# Shaping a nanobody against a Bradyrhizobium GreA/GreB family elongation factor

The target was a GreA/GreB family elongation factor from Bradyrhizobium: MLPLPAVVLTASDYSRLEKLARVAARQGSIDAMFLLMEIDRATIVPDDTPGIESVAMVGSWVTCSANWSVPRKTVELAWPEDGTSDLDRISVLSRLGAALIGLRAGDQMPYFAAGYMNVVRIESVNRSEPKWPAVALRRR

The starting binder was a nanobody of 115 residues: QLQLVESGGGLVQAGGSMRLSCAASRNVTIPLMGWHRQAPGKQRELVAKIFITSPNYADSVKGRFTISRDNTKNTVYLQMNSLKVEDTAVYYCAADEWRRPKDYWGQGTQVTVSS

Here is the predicted structure of the unmutated complex.
Amino acid sequence: MLPLPAVVLTASDYSRLEKLARVAARQGSIDAMFLLMEIDRATIVPDDTPGIESVAMVGSWVTCSANWSVPRKTVELAWPEDGTSDLDRISVLSRLGAALIGLRAGDQMPYFAAGYMNVVRIESVNRSEPKWPAVALRRR
Amino acid sequence: QLQLVESGGGLVQAGGSMRLSCAASRNVTIPLMGWHRQAPGKQRELVAKIFITSPNYADSVKGRFTISRDNTKNTVYLQMNSLKVEDTAVYYCAADEWRRPKDYWGQGTQVTVSS
Repeated sequence: MLPLPAVVLTASDYSRLEKLARVAARQGSIDAMFLLMEIDRATIVPDDTPGIESVAMVGSWVTCSANWSVPRKTVELAWPEDGTSDLDRISVLSRLGAALIGLRAGDQMPYFAAGYMNVVRIESVNRSEPKWPAVALRRR
Repeated sequence: QLQLVESGGGLVQAGGSMRLSCAASRNVTIPLMGWHRQAPGKQRELVAKIFITSPNYADSVKGRFTISRDNTKNTVYLQMNSLKVEDTAVYYCAADEWRRPKDYWGQGTQVTVSS
């Protein structure tokens, strides 16, 4: 079995995510079922835990790559009711949004989307929009 | 550090075949391996990937290229059949070692398809 990265959520975010995911899962959303599975394995911490800003949550801007993509993309995680777009704001009920919740820079997360398995790697998590495109040279 | 050792490449006539190989220097967990290519003046593009045993292909190579891996030694292969001039590029092996801070790339091998 491939060991998944640890998921960390604040108590308040867990509470809201659980309610959202449970309702949508009852309505048949497969992506909500995935989100519910991810938050059920989370370590719950107080809202004021030091360093929590480095963990991806709603309102975070996450710079990441799927399957070695270049350039990296930066997305904002959002609640479904706040409006979303495919370009830079994604719902936590989307497969990618659910895969990113509770993770931090350096984490790798497999997720199924577009008919096949993908691996997303998180480069950075920020609580404010980066002012310039995140550009990473992917030579090692 | 994990190193990817590529072999294969070279010059081939259109319609011909070629096989590329890429071996990882350590026998560690590498769930995702694959091949990218970069033609002059173009961005690097994914050609094929294999997650554990599940392959996926770019539309431009589907039916002509086959990715496979030897699970016992972390070696990935790209069998390229019915080659076209547009397949001319530097081909790079890529791997995503599990729980490591970065992904890994080979140095690339030139494939040139002549008409």

The site on the target combined strand residues (Gln108 to Pro110, Tyr116 to Val119, and Arg121) with loop residues (Leu2 to Pro5, Asn67 and Trp68). Numbering runs sequentially along each chain and follows no antibody scheme.

All structures and effects on binding were computed, and none was measured. Each variant made one change to the reference, meaning the best binder design up to that point.

## 1. Lys49→His

We begin in CDR2, where binder Lys49 became histidine. The starting design had no reliable placement on the target, so the lysine's partners were unknown. The variant scored below the reference. It could not be placed reliably either, which left no contacts to explain the result.

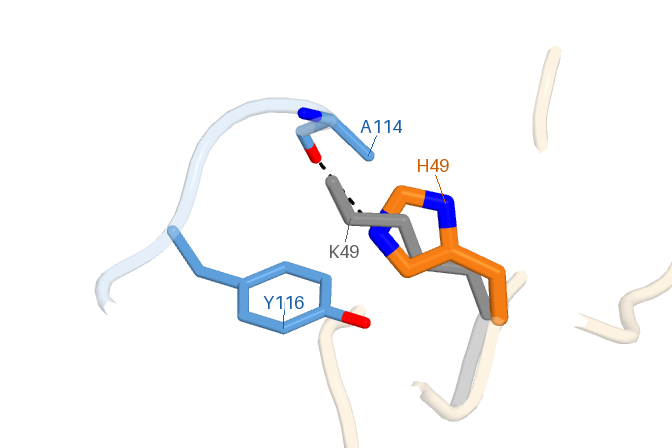
Lys49→His near target Ala114 and Tyr116, the old binder laid onto the new pose, with the old side chain gray, the new one orange and target residues blue. Dashes in these pictures mark polar contacts in a single prediction; some don't hold up in repeat predictions, and the text doesn't count them.

## 2. Pro31→Leu

In CDR1, leucine replaced binder Pro31, whose contacts were likewise unknown. The predicted effect was negative. The binding geometry stayed uncertain, and any benefit from proline's stiffening of the loop remained a guess.

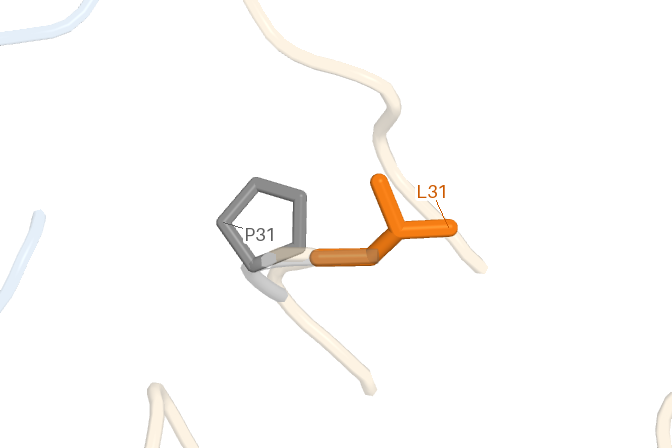
Pro31→Leu, the old binder laid onto the new pose, with no target residue close enough to draw.

## 3. Lys102→Glu

This change reversed the charge of binder Lys102, a CDR3 residue with no assignable partners. The variant underperformed in silico, and the starting design remained the reference. Without a trustworthy model of either complex, the loss could not be traced to any charge pairing.

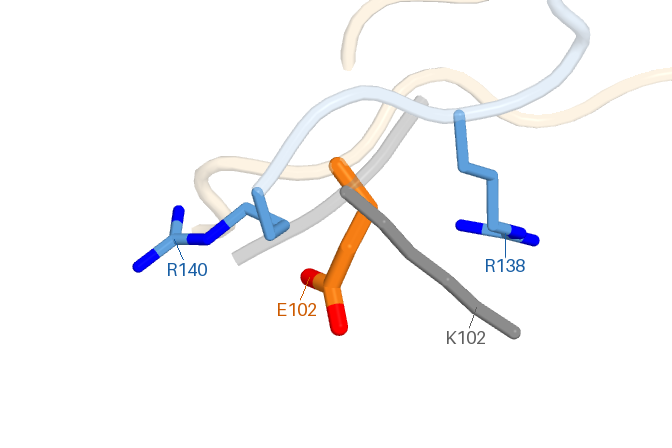
Lys102→Glu near target Arg138 and Arg140, the old binder laid onto the new pose.

## 4. Met33→Tyr

Binder Met33 in CDR1, also without known contacts, became tyrosine. This variant was a better predicted binder and became the reference. The nanobody now took up a defined position, with Tyr33 just grazing target Trp68. So light a contact explained little, though the ring may have helped organize the binder's surface nearby.

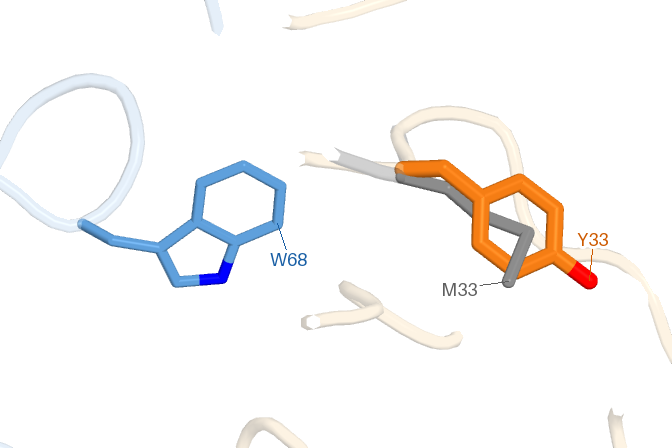
Met33→Tyr beside target Trp68.

## 5. Asp96→Ile

In CDR3, isoleucine replaced binder Asp96. The aspartate had rested against target Trp68, hydrogen-bonded to Gln108 and formed a salt bridge with Arg121. The change was computed to be strongly favorable, and it was carried forward alongside Tyr33.

Ile96 nestled against target Asn67, Trp68 and Val119. Around it, binder Leu32 reached target Asn67, binder Lys49 traded its contact with Asn67 for a hydrogen bond to target Asn118, and the backbone of binder Ala95 bonded to target Trp68. The backbone of binder Arg100 lost its bond to target Arg121. A nonpolar side chain probably suited the Trp68 and Val119 surface better than a charge, which is costly to strip of water.

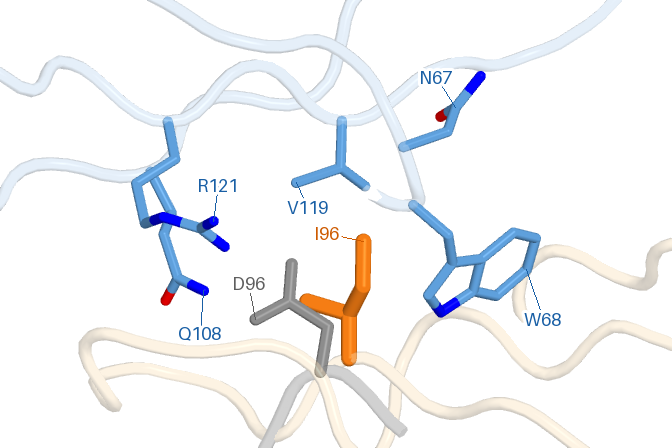
Asp96→Ile among target Asn67, Trp68, Gln108, Val119 and Arg121.

## 6. Phe51→Leu

Leucine took the place of binder Phe51, a CDR2 residue that lay against target Leu2, Pro110, Met117 and Val119. The variant scored far below the reference, and its placement became unreliable. Although hydrophobic, leucine probably could not cover this patch as the broad, flat ring had.

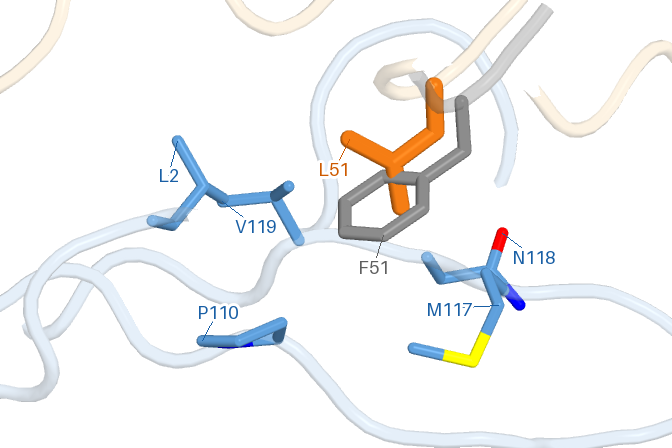
Phe51→Leu with target Leu2, Pro110, Met117, Asn118 and Val119.

## 7. Ile96→Leu

Binder Ile96, seated against target Asn67, Trp68 and Val119, was exchanged for its isomer leucine. The result was a poorer predicted binder. Leu96 kept target Val119 and reached Gln108 but left Asn67 and Trp68. The backbone bond from binder Ala95 to target Trp68 also went, while that from binder Arg100 to target Arg121 returned. Branching close to the backbone seemed to fit the Trp68 loop better.

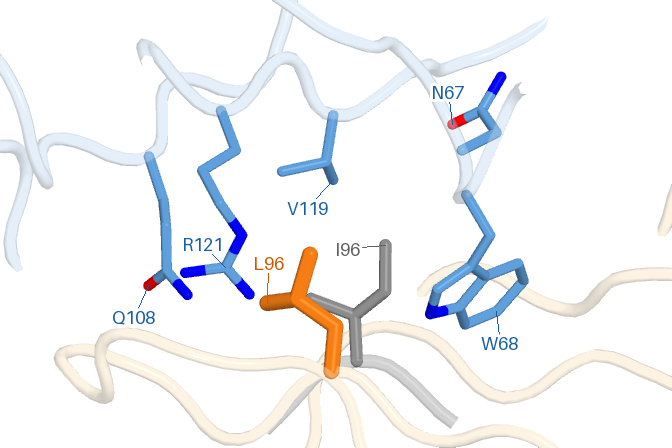
Ile96→Leu among target Asn67, Trp68, Gln108, Val119 and Arg121.

## 8. Ile96→Pro

The same isoleucine, with its contacts to target Asn67, Trp68 and Val119, next became proline. The predicted effect was strongly negative, and no dependable complex emerged. Proline restricts the backbone and removes its amide hydrogen, which may have distorted a stretch of CDR3 whose main chain bonded to the target.

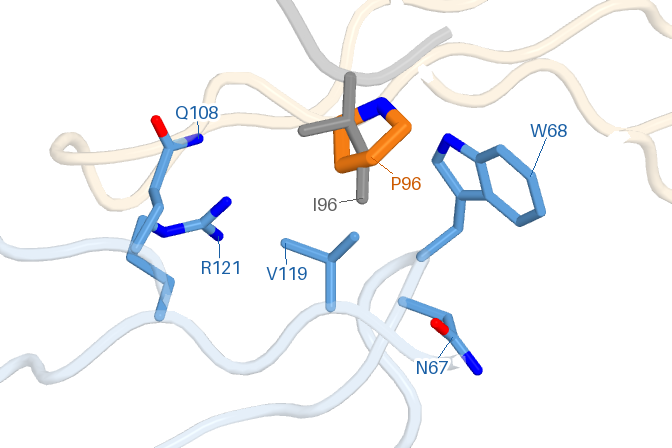
Ile96→Pro laid onto the reference pose, with target Asn67, Trp68, Gln108, Val119 and Arg121.

## 9. Tyr33→Arg

Arginine replaced binder Tyr33, which had only brushed target Trp68. This variant underperformed by a wide margin in silico. Arg33 brushed the same residue, so the contacts did not account for the drop. A flexible, charged chain may have been a poor substitute for a ring within the binder's own packing.

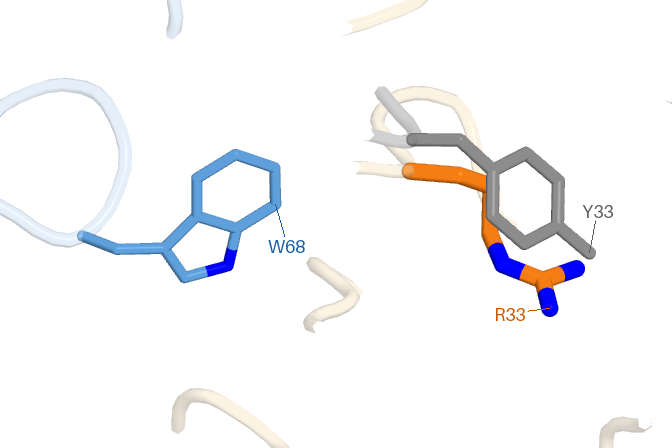
Tyr33→Arg beside target Trp68.

## 10. Phe51→Asn

Binder Phe51, the ring covering target Leu2, Pro110, Met117 and Val119, was changed to asparagine. The change was computed to be highly unfavorable, and the nanobody lost its defined position. Together with the leucine result, this suggested that the patch called for a side chain both large and nonpolar.

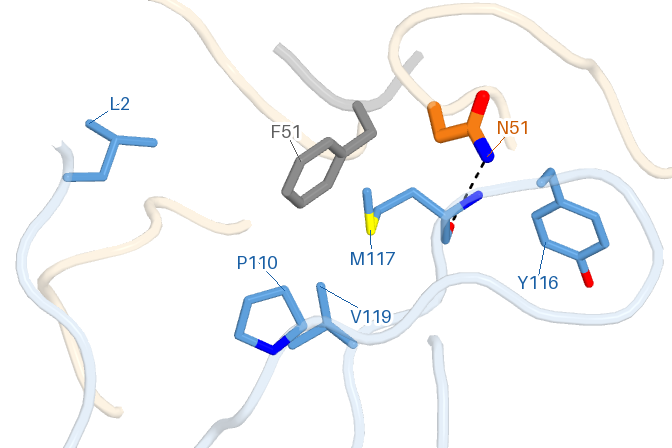
Phe51→Asn with target Leu2, Pro110, Tyr116, Met117 and Val119.

## 11. Tyr33→His

Histidine was substituted for binder Tyr33, at the fringe of target Trp68. The variant scored below the reference. The faint contact persisted, but the backbone of binder Pro101 lost its hydrogen bond to target Arg121. Histidine cost less than arginine had, perhaps because it preserved a flat aromatic ring.

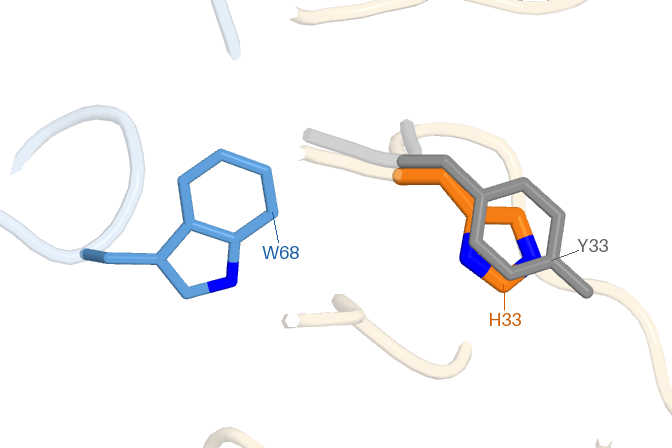
Tyr33→His beside target Trp68.

## 12. Gly34→Leu

Next door in CDR1, binder Gly34 made only marginal contact with target Trp68. Changing it to leucine gave a much poorer predicted binder that could not be placed with confidence. Glycine has no side chain, and the added bulk plausibly crowded the tryptophan or the binder residues around it.

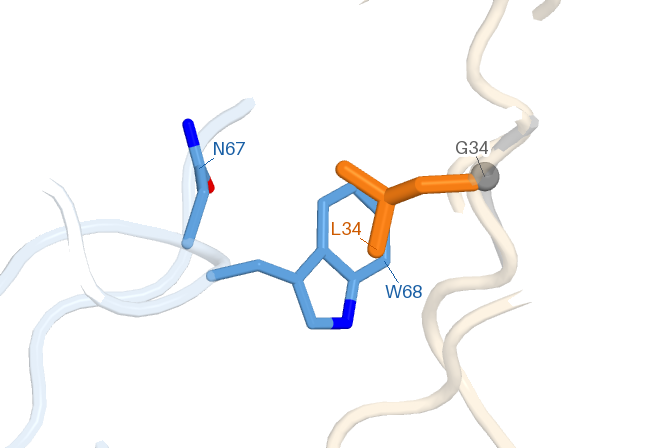
Gly34→Leu laid onto the reference pose, with target Asn67 and Trp68.

## 13. Tyr33→Val

Binder Tyr33, with its light touch on target Trp68, became valine. The predicted effect was large and negative. Valine touched the tryptophan just as lightly, so again the contacts offered no explanation. Methionine, arginine, histidine and valine had each trailed tyrosine, which pointed to a structural role for a large aromatic ring.

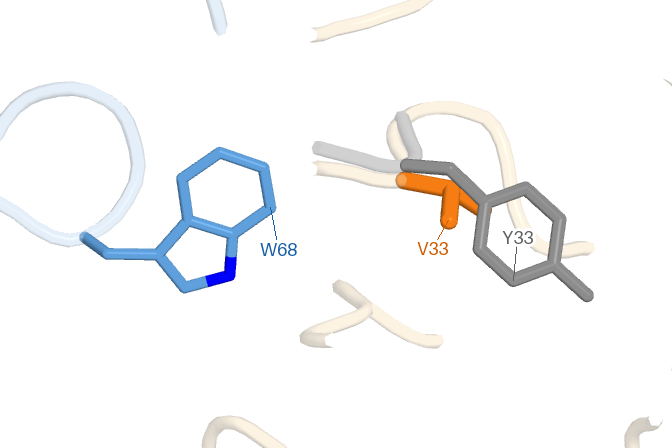
Tyr33→Val beside target Trp68.

## 14. Lys49→Ala

Binder Lys49 was trimmed to alanine. In the reference, it lay along target Trp68 and Tyr116 and hydrogen-bonded to Asn118 and the backbone of Met117. The variant scored far lower and had no settled binding geometry. Lysine probably served both as a hydrocarbon stem against the rings and as a hydrogen bond donor, and alanine's methyl could do neither job.

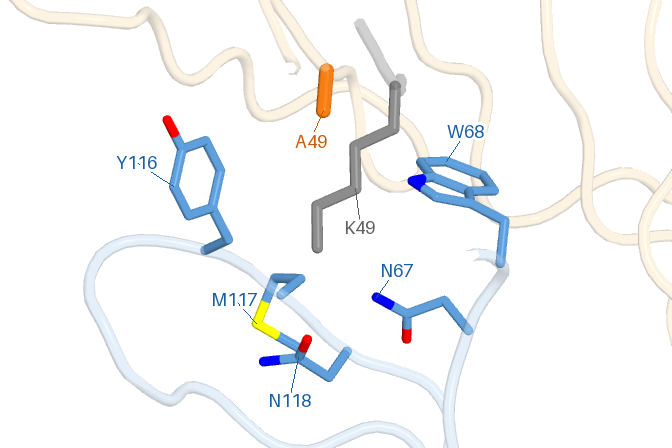
Lys49→Ala with target Asn67, Trp68, Tyr116, Met117 and Asn118.

## 15. Lys49→Asn

Asparagine then replaced that lysine, which bridged target Trp68 and the strand from Tyr116 to Asn118. The change was computed to be strongly unfavorable.

Asn49 kept only the bond to the backbone of target Met117. Binder Phe51 slipped off target Val119, and the backbones of binder Ala95 and Glu97 lost their bonds to target Trp68 and Gln108, respectively. New contacts, from binder Leu46 to target Tyr116 and from binder Asp103 to the backbone of target Trp68, did not compensate. Polarity without lysine's reach and charge appeared insufficient.

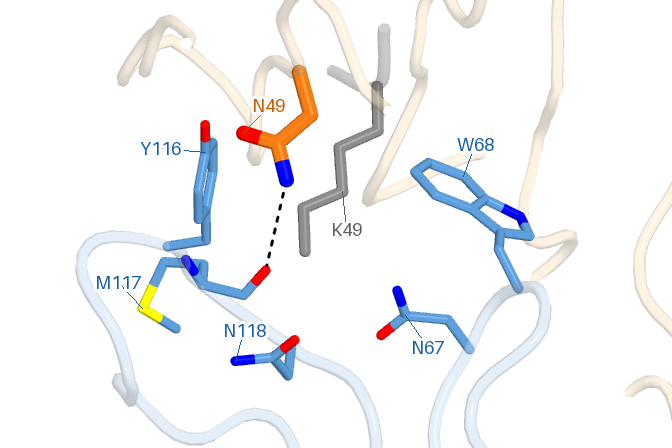
Lys49→Asn with target Asn67, Trp68, Tyr116, Met117 and Asn118.

## 16. Trp98→Ala

In CDR3, binder Trp98 became alanine. The tryptophan had spread over target Leu2, Pro3, Gln108 and Pro110 and hydrogen-bonded to the backbone of Pro3. In silico, the variant underperformed heavily, and its position on the target was uncertain. The indole had likely been an anchor between the target's N-terminal loop and the neighboring strand.

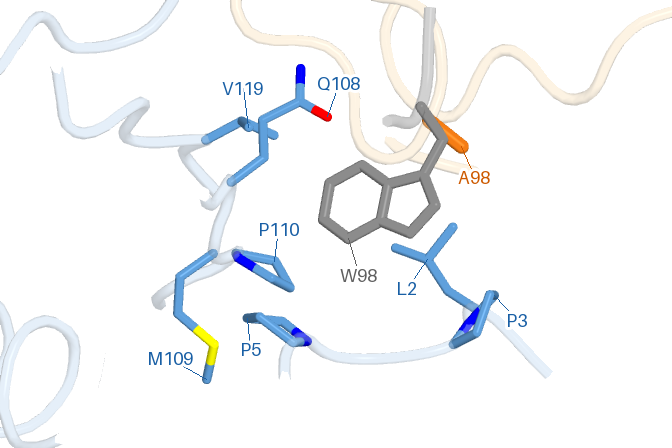
Trp98→Ala laid onto the reference pose, with target residues including Leu2, Pro3, Gln108 and Pro110.

## 17. Arg99→Gln

Glutamine replaced binder Arg99, which leaned on target Pro3 and bonded through its backbone to target Gln108. The predicted effect was about neutral, and the reference kept its arginine.

Gln99 had no persistent target contact, and binder Arg100 lost its backbone bond to target Gln108. However, binder Trp98 gained such a bond and a contact with target Met109, while binder Pro101 reached target Gly106. These gains may have offset the losses.

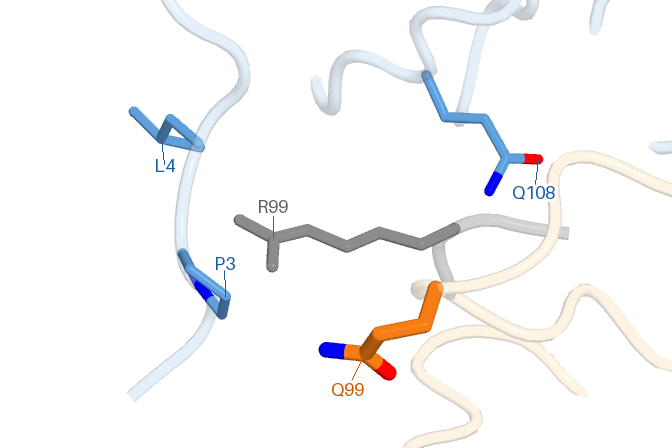
Arg99→Gln with target Pro3, Leu4 and Gln108.

## 18. Gly34→Val

Valine was introduced at binder Gly34, which scarcely met target Trp68. The variant scored far below the reference and yielded no reliable complex. Since valine fared like the larger leucine, this position seemed to have little room for a side chain.

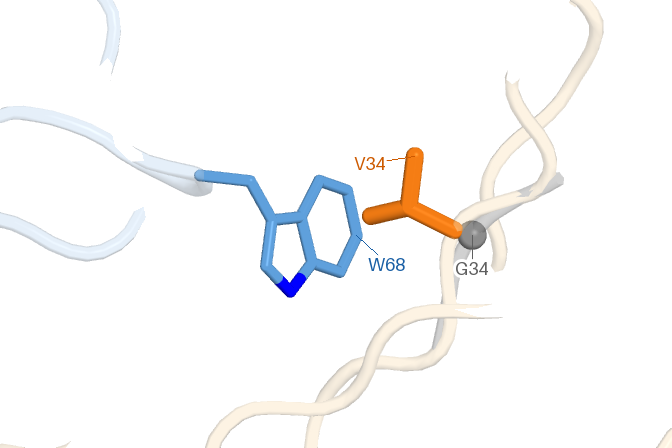
Gly34→Val laid onto the reference pose, beside target Trp68.

## What this target wants from a binder

The best design was variant 5, carrying Met33→Tyr and Asp96→Ile: QLQLVESGGGLVQAGGSMRLSCAASRNVTIPLYGWHRQAPGKQRELVAKIFITSPNYADSVKGRFTISRDNTKNTVYLQMNSLKVEDTAVYYCAAIEWRRPKDYWGQGTQVTVSS

It was a far better predicted binder than the start, although its interface was modelled with only moderate confidence.

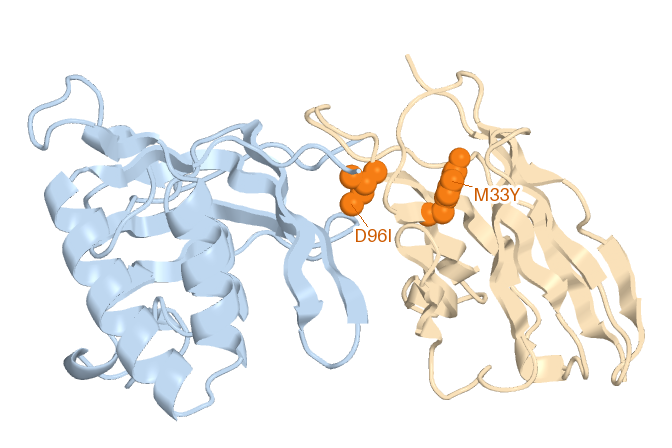
The whole final complex, with the target pale blue, the binder pale orange and the side chains that differ from the start, Tyr33 and Ile96, as orange spheres.

The predictions favored a binder that enclosed target Trp68, here using Leu32, Lys49, Ala94, Ile96 and Asp103 together with framework residues His36, Leu46 and Trp105. Alongside, the CDR3 backbone hydrogen-bonded to target Trp68, Gln108 and Arg121, and binder Asp103 formed a salt bridge with that arginine.

Among the binder side chains tried, they favored nonpolar, beta-branched isoleucine at 96 and a long lysine at 49 to reach the target strand. They favored phenylalanine at 51 and tryptophan at 98 to cover the hydrophobic surface around target Leu2 and Pro110. Tyrosine at 33 and glycine at 34 mattered despite minimal contact, whereas position 99 tolerated glutamine.

They disfavored shrinking the binder's aromatic anchors, shortening Lys49, replacing Tyr33, adding bulk at 34, and putting aspartate, proline or even leucine at 96.